Designing a nanobody against the ribonuclease VapC

The starting design is a 113-residue nanobody set against a largely helical surface of the bacterial ribonuclease VapC.

Target: MIVADSNLIAYLLIPGDKSALADEVLLKDADWAVPLICRSEIRNILTLYMRHEGMSLAQARRTMEQAEVLWSSREFAVPSNDVLELTFHHNITAYDGEFVVLAKQLGVPFVTFDKPVRKAFPTLAITAEVFLNP

Starting nanobody: DVQLQASGGGSVQAGGSLRLSCVASQNVSSIKFIGWYRQVPGSQRERVALISDKLTIYAGSVEGRFTISRDNAKNSIYLQMNNLKPEDSAVYYCRAFAGGSYWGQGTQVTVSS

Numbering runs sequentially along each chain, not by an antibody scheme. The binder's F33 (CDR1) rests on target L26, and F97 (CDR3) on target L27. In CDR2, K54, L55 and I57 cover target L12, L13, Q66, V69 and L70. Binder R47, E63 and R95 form salt bridges with target D23, R62 and E24, respectively.

All structures and effects here are computed, with each predicted complex judged at its interface, and none is measured. Each design mutates the template, meaning the best design so far.

Q: What does L55→K/A59→P do in CDR2?

A: It scores below the template, with no reliable pose. L55 lies against target Q66, V69 and L70, a mostly nonpolar spot that may not suit a charge. Proline could also strain the backbone at 59, which only grazes target P15.

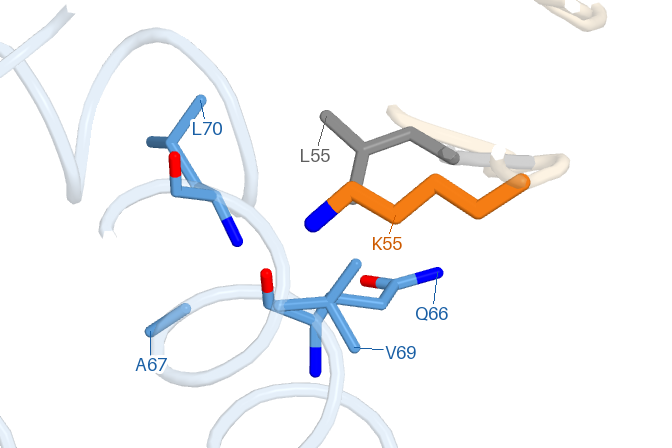
L55→K overlaid on the template's pose near target Q66, V69 and L70, with the old side chain gray, the new orange and target residues blue. Only one of the repeated predictions is pictured each time, with dashes for its possible hydrogen bonds; a bond that most other predictions lack is treated as absent in the text.

Q: How does L50→R, also in CDR2, fare?

A: Predicted binding is reduced. L50 only brushes target D23 and L26. Arginine might pair with D23, but the model cannot place this binder confidently, perhaps because the long, charged side chain fits poorly.

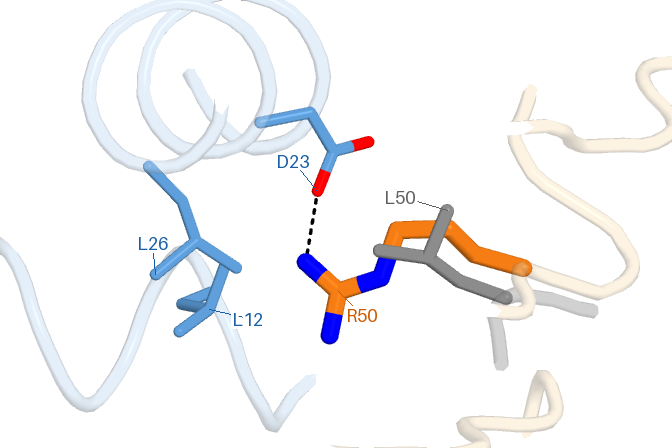
L50→R with target L12, D23 and L26.

Q: What about I34→M/K54→E?

A: The pair is predicted to be advantageous and becomes the template. Position 34 in CDR1 has no stable target contact either way. E54 only skims target V69, where lysine packed, and binder L55 loses target L70. These contacts do not explain the gain.

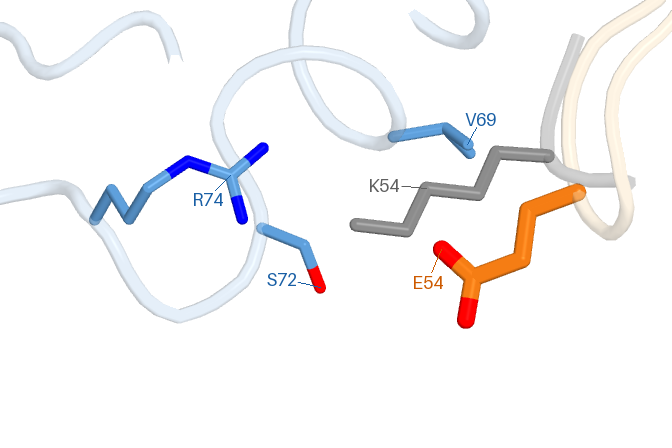
K54→E with target V69, S72 and R74.

Q: What follows from E54→L/I57→N/G100→R?

A: It scores far below the template and has no dependable pose. Polar asparagine plausibly forfeits I57's hydrophobic fit against target L12 and L13. Arginine also adds bulk to CDR3 beside target L27, so the cause stays uncertain.

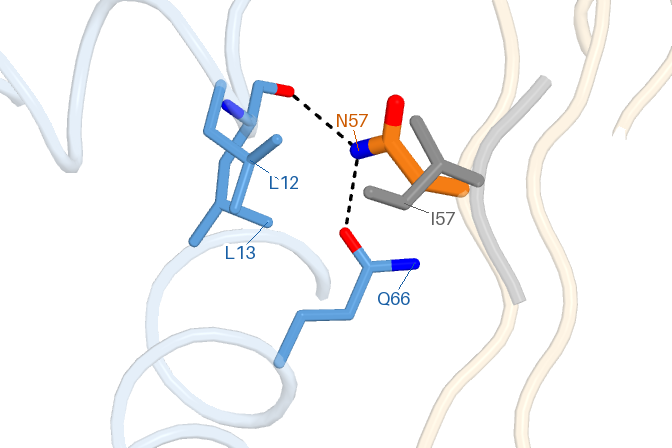
I57→N with target L12, L13 and Q66.

Q: What happens with K32→Q in CDR1?

A: The design is less likely to bind, by the model. Glutamine keeps lysine's packing on target A30 but, being neutral, loses the salt bridge to target D31, the likely cost.

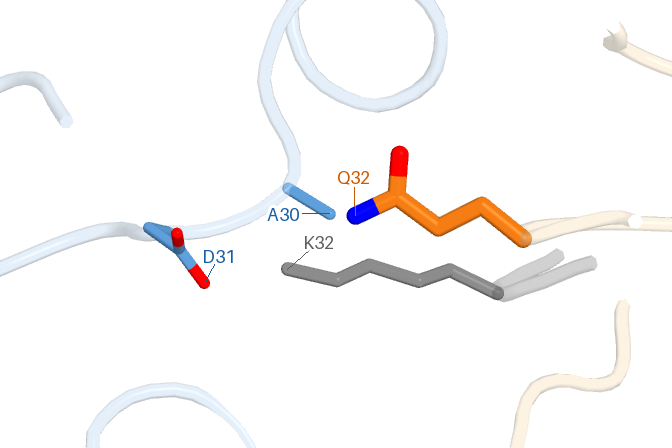
K32→Q with target A30 and D31.

Q: And L50→A/S101→T?

A: Predicted binding is greatly reduced, and the pose becomes uncertain. Alanine may leave a gap near target D23 and L26, while branched threonine may crowd CDR3 near target L27. Both original contacts are marginal, so they explain little.

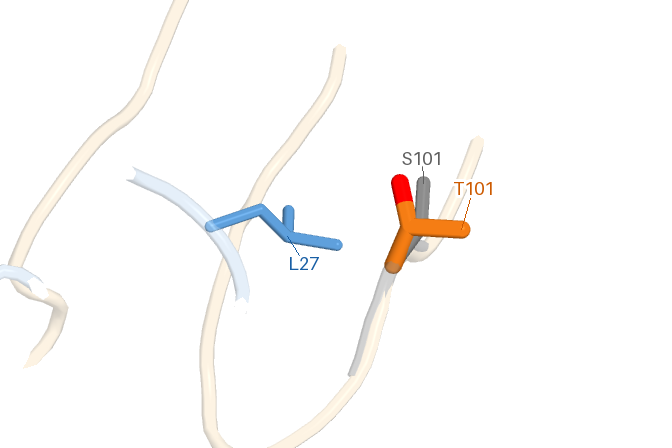
S101→T overlaid on the template's pose near target L27.

Q: What does S101→G do?

A: It scores above the template and is carried forward. Glycine, like serine, just grazes target L27. Elsewhere, binder L55 regains target L70 and F97 reaches target L26, although K32 nears the like-charged target R74. Removing the side chain may let CDR3 settle better.

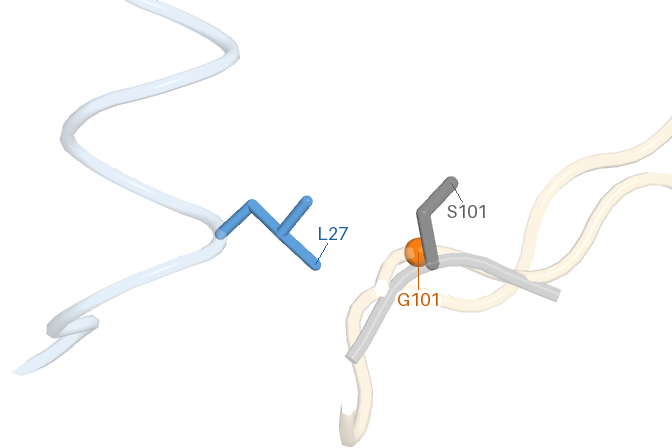
S101→G with target L27.

Q: How does I31→F/T56→Q compare?

A: Predicted binding is improved, making this the template. Position 31 in CDR1 still has no lasting target contact, and 56 keeps its backbone hydrogen bond to target Q66. Binder I57 gains packing on target L12, F97 trades target L26 for K28, and L55 loses target L70. Any benefit seems indirect.

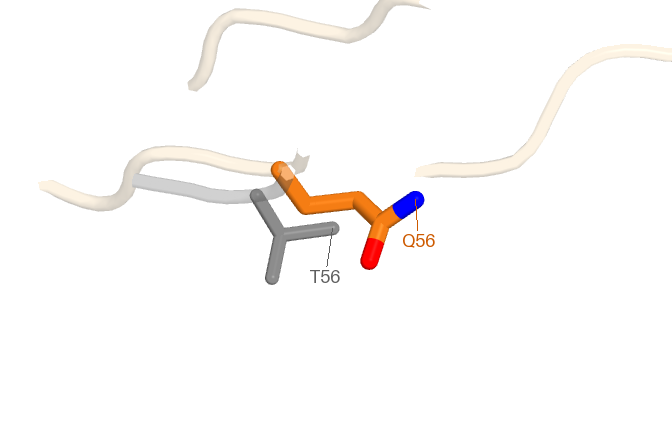
T56→Q, with no target residue near enough to draw.

Q: What comes of F33→W/L50→F/F97→D?

A: The set is predicted to be severely damaging. W33 keeps target L26 but loses A30, while F50 presses on target D23. D97 keeps target L27 but loses K28. Replacing an aromatic ring with a charge beside leucine is one plausible cause.

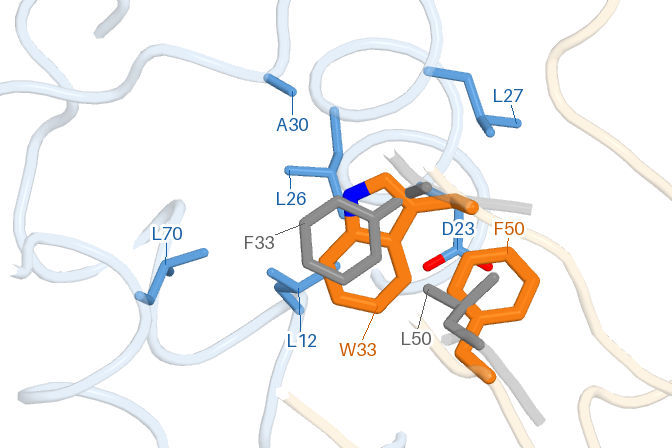
F33→W/L50→F with target D23, L26, A30 and nearby residues.

Q: What about Q56→M/I57→M?

A: This scores far below the template. The backbone bond from 56 to target Q66 survives, M57 adds Q66 to target L12 and L13, and binder R47 packs against L12. The contacts do not account for the drop, though flexible methionine may fit less snugly than isoleucine.

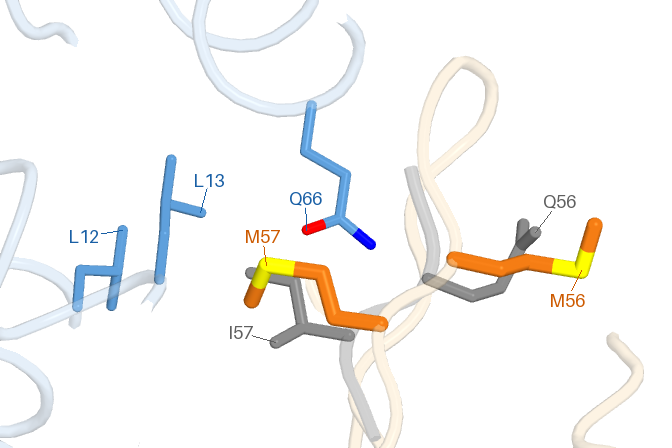
Q56→M/I57→M with target L12, L13 and Q66.

Q: How does K32→I/F33→N/R95→K fare?

A: It is predicted to be tolerated, scoring about level, and the template stays. I32 loses target A30 and D31 but ends the like-charge approach to R74. N33 swaps packing on target L26 and A30 for a hydrogen bond to the L26 backbone and contact with L27. K95 keeps the salt bridge to target E24 and also meets L27. Binder L50, L55 and F97 gain target D23, L70 and L132, respectively, so gains may offset losses.

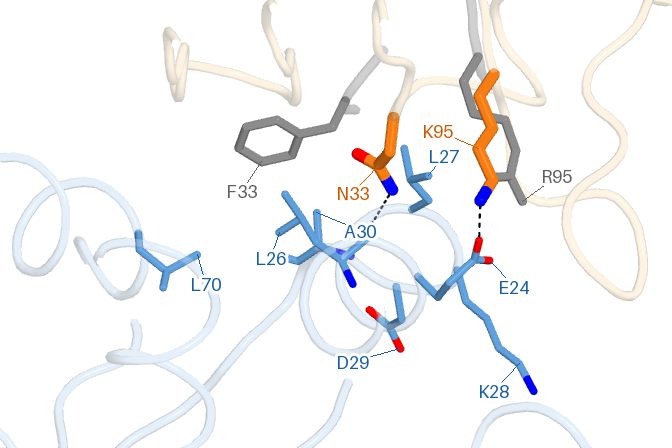
F33→N/R95→K with target E24, L26, L27 and A30.

Q: What does K32→E/F33→H do?

A: The model finds it much less likely to bind and gives no trustworthy pose. Glutamate may be repelled by target D31, lysine's partner, and histidine offers target L26 and A30 a less hydrophobic ring.

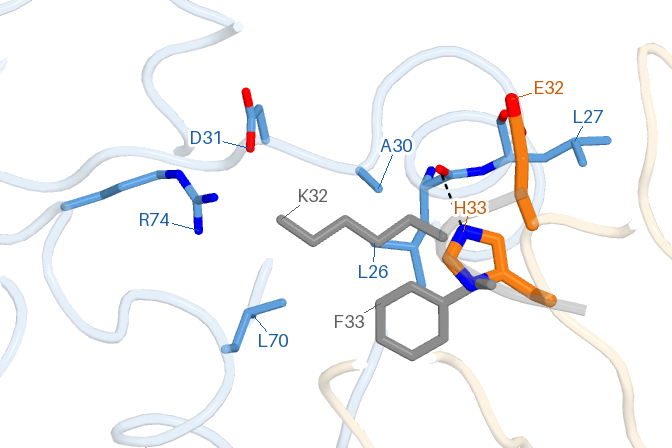
K32→E/F33→H with target L26, A30, D31 and R74.

Q: And K32→L/L55→E?

A: Predicted binding is sharply reduced, with no clear placement. Leucine cannot form the salt bridge to target D31, and glutamate puts a charge against target Q66 and V69. Since I32 was tolerated in another combination, E55 is the stronger suspect.

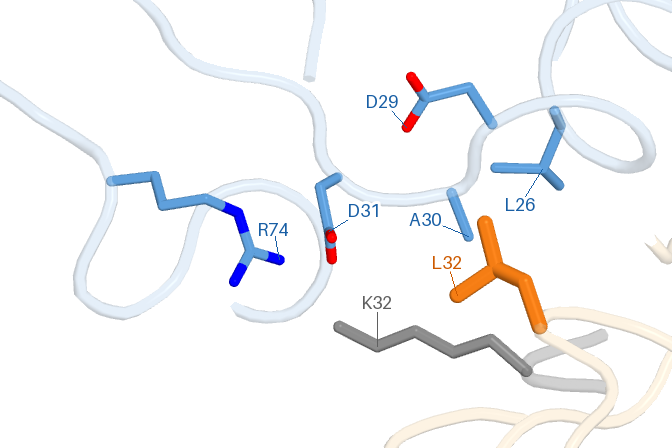
K32→L overlaid on the template's pose near target A30, D31 and R74.

Q: What results from E54→I/L55→M/F97→W?

A: It scores above the template and replaces it. I54 packs on target V69, which glutamate only skimmed. M55 extends to target L70 while keeping Q66 and V69, and the larger W97 adds target L132 to L27 and K28. Broader hydrophobic coverage probably helps, though no mutation is isolated.

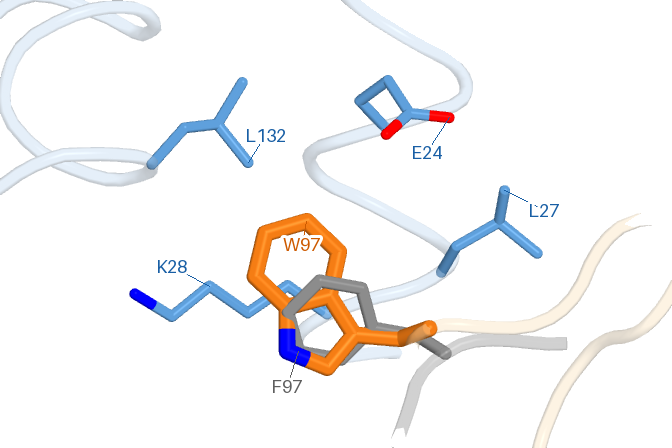
F97→W with target E24, L27, K28 and L132.

Q: What does R95→Y/A96→K do in CDR3?

A: It is predicted to be highly damaging, leaving no convincing pose. Tyrosine cannot keep the salt bridge to target E24. A96 has no regular target contact, so lysine there might instead disturb the loop.

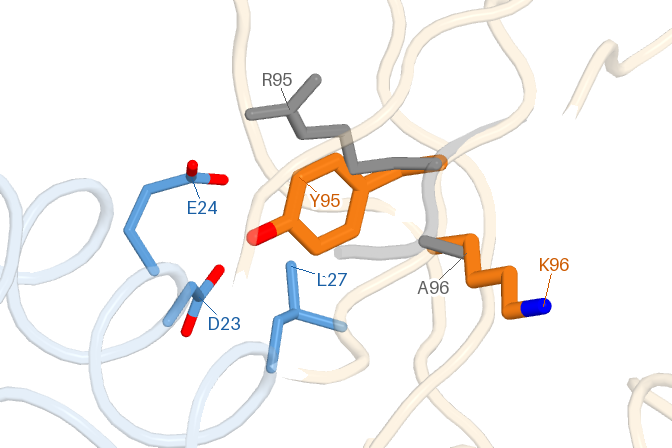
R95→Y/A96→K overlaid on the template's pose near target D23, E24 and L27.

The best design overall carries I31→F/I34→M/K54→I/L55→M/T56→Q/F97→W/S101→G. It scores far above the start, with a confidently predicted interface.

Final nanobody: DVQLQASGGGSVQAGGSLRLSCVASQNVSSFKFMGWYRQVPGSQRERVALISDIMQIYAGSVEGRFTISRDNAKNSIYLQMNNLKPEDSAVYYCRAWAGGGYWGQGTQVTVSS

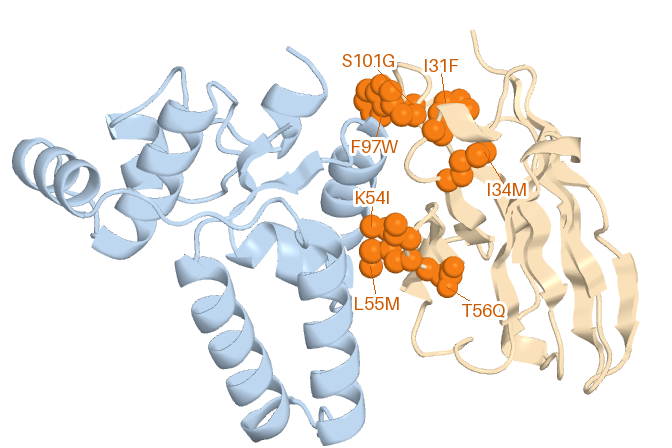
The final complex, with the target pale blue, the binder pale orange and side chains that differ from the start as orange spheres.

Against this target, the predictions favor hydrophobic packing supported by matched charges. Binder I54 and M55 cover target V69, with M55 also on L70. I57 covers target L12 and L13, F33 covers target L26 and A30, and W97 covers target L27, K28 and L132. Positive side chains at binder 32, 47 and 95 meet target D31, D23 and E24, and binder E63 meets target R62, though 47 and 63 are never varied. Binder Y37 and the backbone at 56 hydrogen-bond to target D23 and Q66.

The predictions also favor keeping leucine at binder 50 and glycine at 101. They disfavor glutamine at 32 and arginine at 50. Less certainly, since these appear only in combinations, they argue against a charge at 55 or 97, glutamate at 32, replacing I57 and losing the positive charge at 95.